Side-chain changes in a minibinder against a Chloroflexota ATP-binding protein

The target sequence, from a Chloroflexota ATP-binding protein, was: MPSDLQLLQLKYADALDELSEKRGSSLIVMSGLPGTGKSHLAHQLATSLDYIVIASDSVRKTLVRSPKYNANEHYRVFRACHTYVNELLDRRFGVIFDATNLNSHAINPLRRIANRRKSDFSIIRCVAPEQVIEARLMKRTEGQDDFESDADWQIYKMLKPNQKEIENCDYIVDSSTDTSWLINELKEKLGG

The starting binder, 63 residues long, was: DDEDEDDKLHKKMMRALERLLRKKGAKEVDFLIPPDDPSVFFFEVNGKIYYWDPDEGELKEQK

The two are predicted to dock like this:
Amino acid sequence: MPSDLQLLQLKYADALDELSEKRGSSLIVMSGLPGTGKSHLAHQLATSLDYIVIASDSVRKTLVRSPKYNANEHYRVFRACHTYVNELLDRRFGVIFDATNLNSHAINPLRRIANRRKSDFSIIRCVAPEQVIEARLMKRTEGQDDFESDADWQIYKMLKPNQKEIENCDYIVDSSTDTSWLINELKEKLGG
Amino acid sequence: DDEDEDDKLHKKMMRALERLLRKKGAKEVDFLIPPDDPSVFFFEVNGKIYYWDPDEGELKEQK
């Protein structure tokens, strides 16, 4: 039976074949509550930077046929994410890790991986006005959403108290505004 | 080393959950999902909601 790592290697093989090797690897960690447009921004950045997006939700669906979201499943999924991110940075790819990443306990393991691989490390916190978030999540509840996330308004309310300030956050981005400045900034900083 | 620390934290949480279940006379827990953060867990045991506080290393009842 293939290991979790082998399953992820298979899942992303075609996407990696389309990417160029980077002179230096880089890890961008996305941070944000459901409804902040985090995943949309992650994909825009990936296209612009020639990076691969590793999304915890996508990994879970690959590793677990019928997700239960219990603690052991969470641990398994994120351990697999961290192992695969480490491999991609070792292979000198640019990586965007897409998960809520609400506090230092979520972020610090990723920072340690980047440090170990001598990779650039950036944290991007995605935000939006709460009424915009509510409107976005209500559309998902009504079945009008594009299905990029399984999150909804109830989950947002449960998660919001767990969002903490992130020390050394490199960028805070309001997704209800034009984000082209961030894309251009990162292309200059990380482009080669 | 980083994997060792993650394993220890996970085991500590699982032991705390086992103790809670035993104290409450329950055999299983219903997870109330936030799926996207390895440090944020909510569960319901016998009609009460609990969460894991990784800073204090404790399960706490949500009021």

The site combined a helical face of the target (A71, H74, Y75, F78, R79), a loop and the following helix (A99 to R112), and a further helix (I155 to N162). The binder approached it with its first helix, a pair of strands, and loops at positions 33–40 and 54–55. All structures and binding effects described here were predicted, and none was measured. Each variant was built on the working design, the best so far, and compared with it.

1. D6V and I33V in the binder left predicted binding essentially as it was. Helix residue D6 had only grazed the target, whereas valine rested against target Y75 and P109. In the loop, position 33 exchanged target Y69 for I155. These modest nonpolar contacts brought no net advantage, and the starting binder remained the working design.

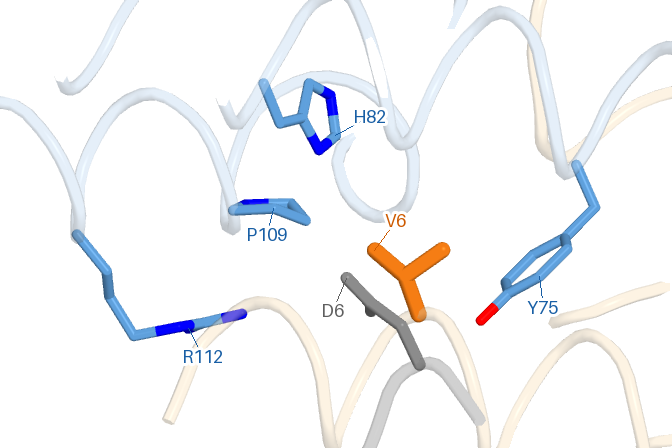
D6V near target Y75, H82, P109 and R112, with the old side chain gray, the new one orange and target residues blue. Throughout, dashed lines are the polar contacts of just the one model drawn; only those that persist from model to model count as bonds in the text.

2. Binding was evaluated for I33V with D37S, which were predicted neither to help nor to hurt appreciably. Position 33 moved from target Y69 to H74. Loop residue D37 had hydrogen-bonded to the backbone of target L102, and serine bonded to target T100 instead. One polar attachment apparently substituted for another, and neither mutation was kept.

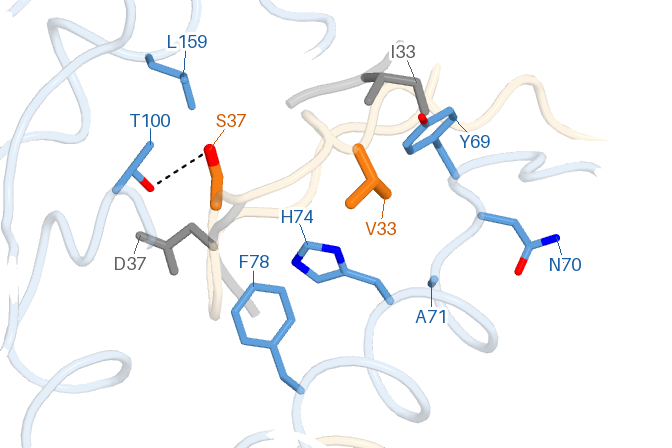
D37S and I33V with target Y69, H74, F78 and T100.

3. Introduced into the binder, D37M and D55S lowered the predicted affinity. The variant could not be placed reliably on the target, so its contacts were unknown. Originally, D37 had bonded to the target L102 backbone, and D55, in another loop, to target H105. Methionine is poor at such bonding and serine has less reach than aspartate, so either might have been responsible.

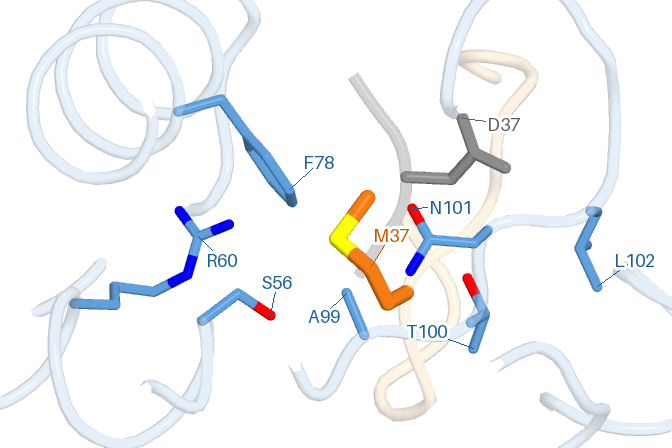
D37M, laid onto the earlier design's pose, near target T100, N101 and L102.

4. D7E and S39L in the binder weakened predicted binding, again without a dependable model of the complex. Helix residue D7 had formed a hydrogen bond with target Y75 and a salt bridge with R79, while loop residue S39 had bonded to target N103 beside H105. Glutamate lengthened the acid and leucine removed the hydroxyl, but their effects could not be separated.

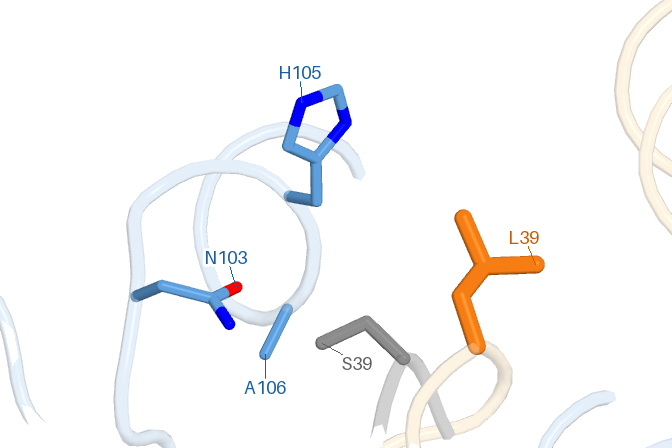
S39L beside target N103, H105 and A106.

5. Binding was evaluated for F41Y with P54L, and the prediction hardly changed. Tyrosine on the binder's second strand lay against target A71 and H74, as phenylalanine had, and leucine preserved the loop's contact with target H105. With the same partners retained, the added hydroxyl and larger side chain seemed to offer little, and both were set aside.

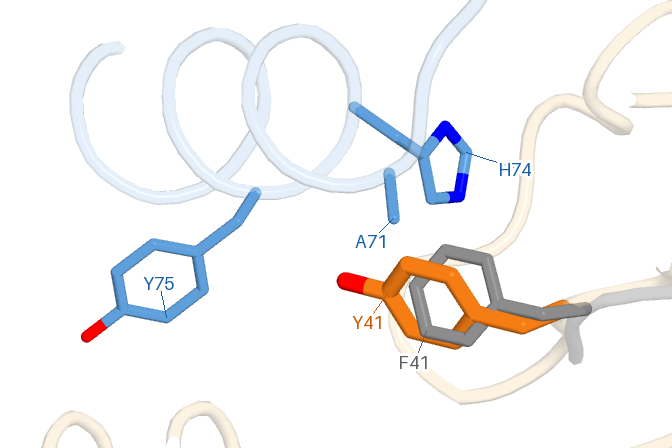
F41Y with target A71, H74 and Y75.

6. Introduced into the binder, H10R and D55E compromised the predicted affinity and left the binding geometry uncertain. Helix residue H10 had sat against target A71 and Y75 and hydrogen-bonded to N72. A long, charged arginine may have suited that surface poorly, particularly with target R79 on the same helix. Alternatively, lengthening D55 may have spoiled its bond to target H105.

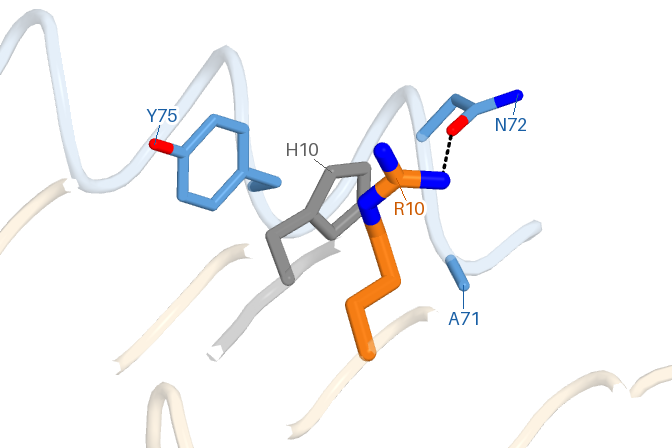
H10R near target A71, N72 and Y75.

7. D37W and V40Y in the binder left predicted binding about level. Tryptophan gave up the bond to the target L102 backbone but met target H74 and F78. Loop residue V40 had touched target N162; tyrosine bonded to its backbone and reached L102 and L159. Meanwhile, binder D2 lost its salt bridge to target R112. Gains and losses may have cancelled, and the pair was not retained.

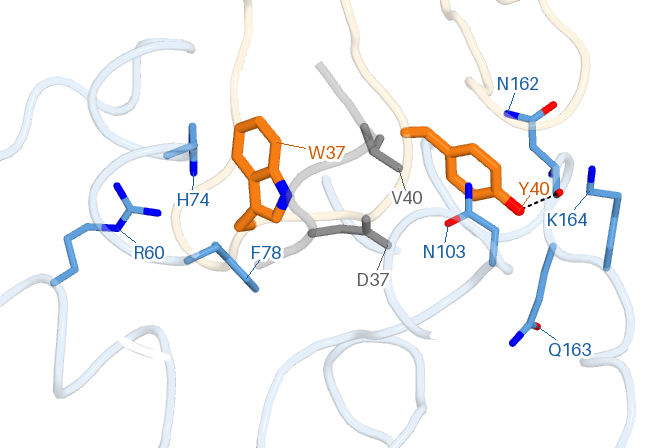
D37W and V40Y with target H74, F78 and N162.

8. Binding was evaluated for P34Y with P35E, which made little predicted difference. Tyrosine settled against target I155 and L159, a nonpolar patch that binder P34 had scarcely reached. Glutamate, however, lost the backbone hydrogen bonds that binder P35 had made to target R60 and H74, along with the contact to Y69. Better packing plausibly offset poorer anchoring, and the working design stood.

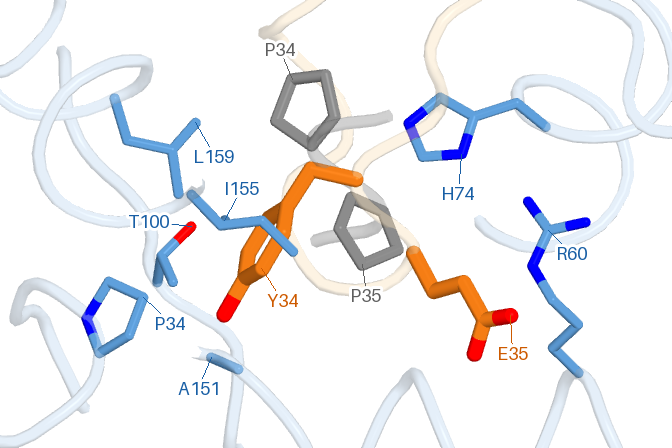
P34Y and P35E near target R60, H74, I155 and L159.

9. Introduced into the binder, D7E and I33V roughly conserved the predicted affinity. Glutamate lost both the bond to target Y75 and the bridge to R79, while valine shifted from target Y69 to M158 and L159. Neither was adopted, but this tolerance of D7E made S39L the likelier liability in variant 4.

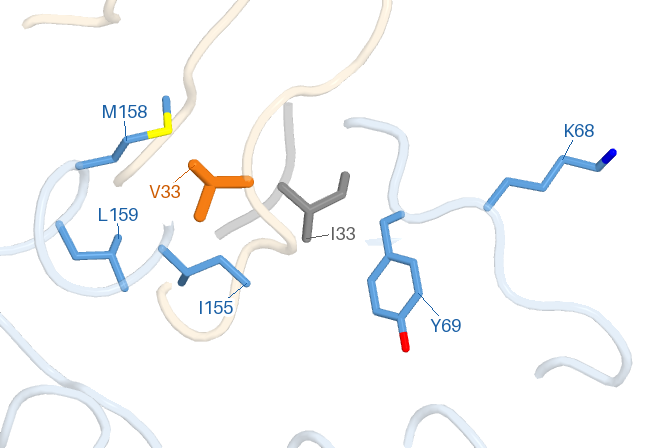
I33V with target Y69, M158 and L159.

10. D6F and S39M in the binder strengthened predicted binding. Where aspartate had made only glancing contact, phenylalanine nestled among target Y75, F78, R79 and H82, a largely aromatic surface well suited to a ring. Methionine surrendered the hydrogen bond to target N103 but stayed against H105, which binder E5 and L9 now also engaged. The ring offered the more evident explanation, although neither mutation was tested alone. This variant became the working design.

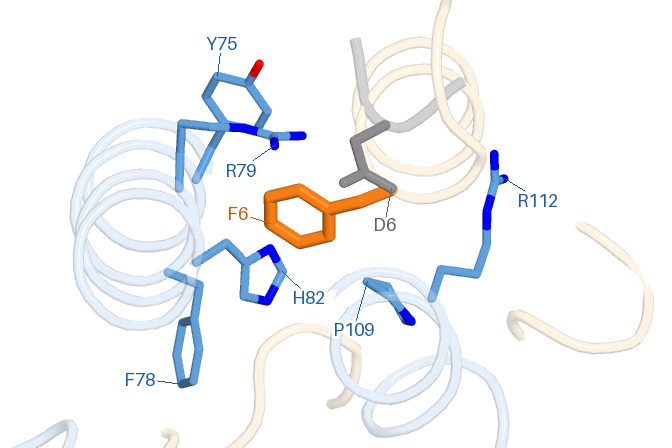
D6F among target Y75, F78, R79 and H82.

11. Binding was evaluated for L9A with M39L, which hurt it in the prediction. Alanine on the binder's helix no longer held the contact that L9 had made with target H105, and binder E5 lost its bond to that histidine. Leucine at 39 still touched it. As in variant 4, leucine's branched shape may have fitted poorly here, though the shortened position 9 was also a candidate.

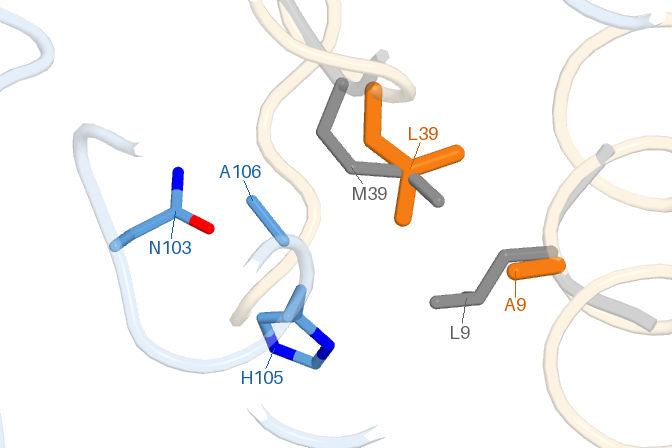
M39L and L9A near target N103, H105 and A106.

12. Introduced into the binder, L9S and P54T gave much the same predicted affinity. Serine, like alanine, fell away from target H105, while threonine maintained the contact made by binder P54. The pair was not kept. The L9 contact appeared dispensable, which pointed toward M39L in the preceding variant.

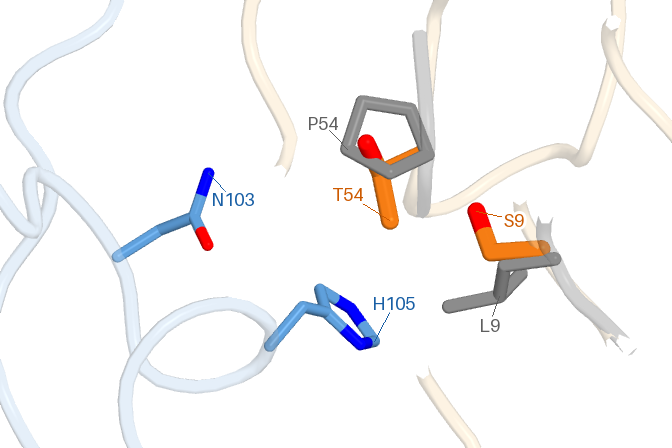
P54T and L9S near target N103 and H105.

13. D7N and P38D in the binder greatly weakened predicted binding. Asparagine kept the bond to target Y75 but, being neutral, lost the salt bridge to R79. Loop residue P38 had fitted against target F78 and A106; aspartate left A106 and made hydrogen bonds to target H74 and the N101 backbone. Since variant 9 had tolerated losing the same bridge, the likelier cost was replacing a rigid, nonpolar proline with a charge beside target F78.

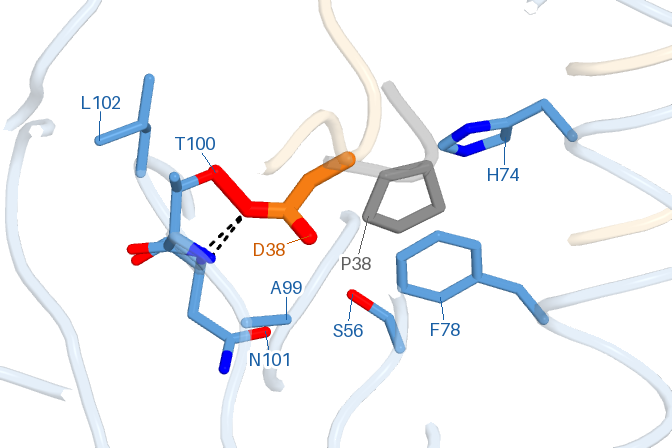
P38D with target H74, F78 and N101.

14. Binding was evaluated for H10F with F41Y, which were predicted to help. Both rings kept their predecessors' target partners: A71 and Y75 for position 10, A71 and H74 for position 41. Binder F6 also reached target P109, and binder F43 met target A71. F41Y had brought no gain in variant 5, suggesting a benefit from the more hydrophobic ring at 10, where histidine had already lost its bond to target N72. Both mutations entered the working design.

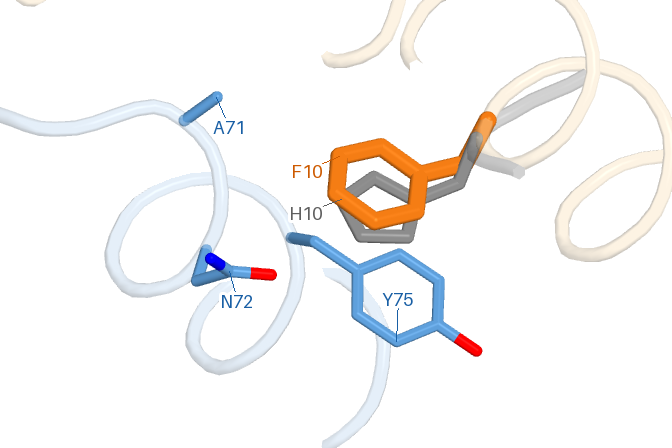
H10F beside target A71, N72 and Y75.

15. Introduced into the binder, I33W and D55K reduced the predicted affinity. I33, which now lay against target I155 and M158, gave way to a bulkier tryptophan that retained only I155. Lysine lost the hydrogen bond from position 55 to target H105 and reversed the charge. Either could have mattered, although this outcome echoed the earlier replacements of D55.

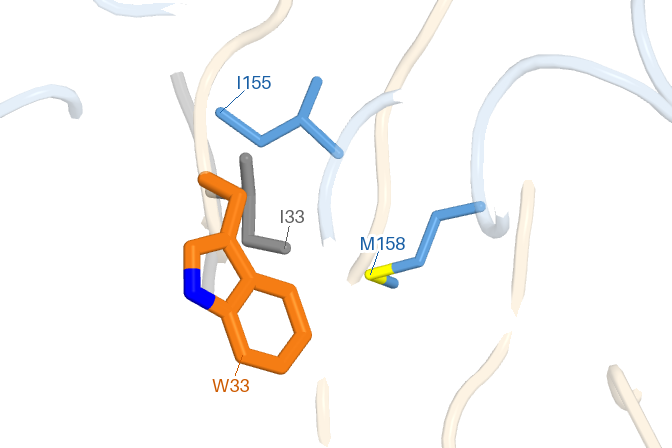
I33W with target I155 and M158.

16. P35T and V40I in the binder strengthened predicted binding. Binder P35 had by now only skimmed the target; threonine restored a backbone hydrogen bond to target R60 and leaned against I155 and L159. Isoleucine kept valine's target partners, L159 and N162, with slightly more nonpolar bulk. Binder L32 also gained a backbone-to-backbone bond with target Y69. The loop seemed better seated, and both mutations joined the working design.

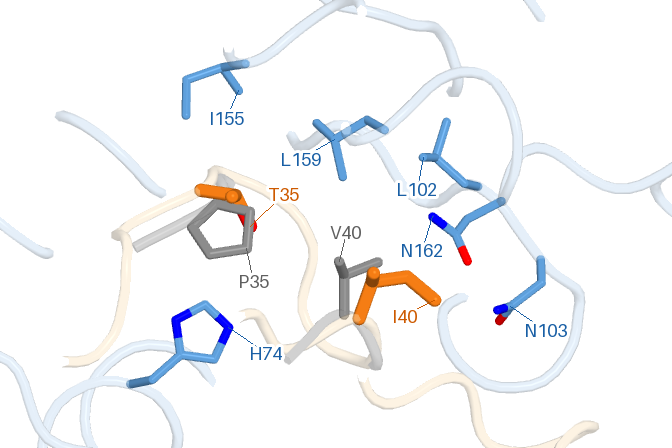
V40I and P35T near target I155, L159 and N162.

17. Binding was evaluated for F31P with D37S, which were predicted to hurt it. On the binder's first strand, proline touched target N70 where phenylalanine had brushed Y69, but neighboring L32 lost its backbone bond to target Y69. Serine kept bonds to target H74 and T100 while losing those D37 had made to the N101 and L102 backbone. D37S had been tolerated in variant 2, so proline may have distorted the strand, though the aspartate was now more extensively engaged too.

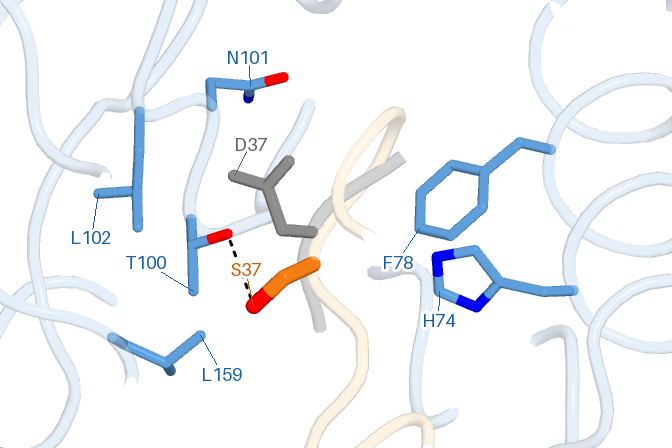
D37S with target H74, T100, N101 and L102.

The best design overall was variant 16, carrying D6F, H10F, P35T, S39M, V40I and F41Y. Its interface was modelled with confidence, and its predicted binding was far better than that of the starting binder. Its sequence was: DDEDEFDKLFKKMMRALERLLRKKGAKEVDFLIPTDDPMIYFFEVNGKIYYWDPDEGELKEQK

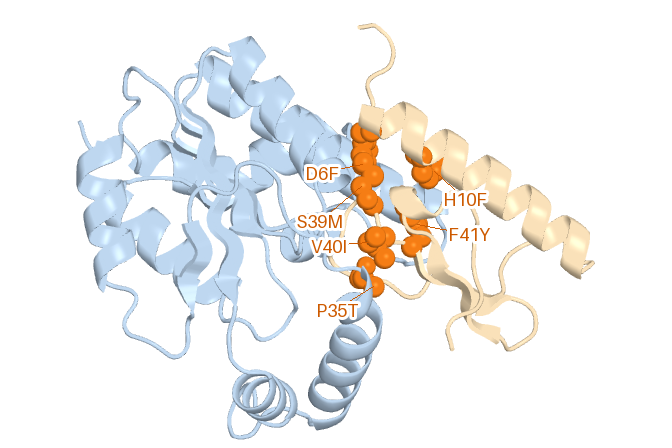
The final complex, with the target pale blue, the binder pale orange and side chains that differ from the start as orange spheres.

For this target, the predictions favored aromatic rings at binder positions 6, 10 and 41, covering the target helix from A71 to H82. In the central loop they favored D36 and D37 bonding to the target around T100, with P38 against target F78 and A106. Threonine at 35 and isoleucine at 40 suited the surface around target L159, while methionine at 39 and aspartate at 55 flanked target H105. Binder D55 also bridged to target K164, and D7 to target R79, although the latter bridge appeared expendable. Binder positions 9 and 54 seemed permissive.

The predictions argued chiefly against aspartate at 38, leucine at 39 and replacement of D55, and more tentatively against arginine at 10, proline at 31, tryptophan at 33 and methionine at 37. Because mutations always came in pairs, these preferences remained inferences about individual positions.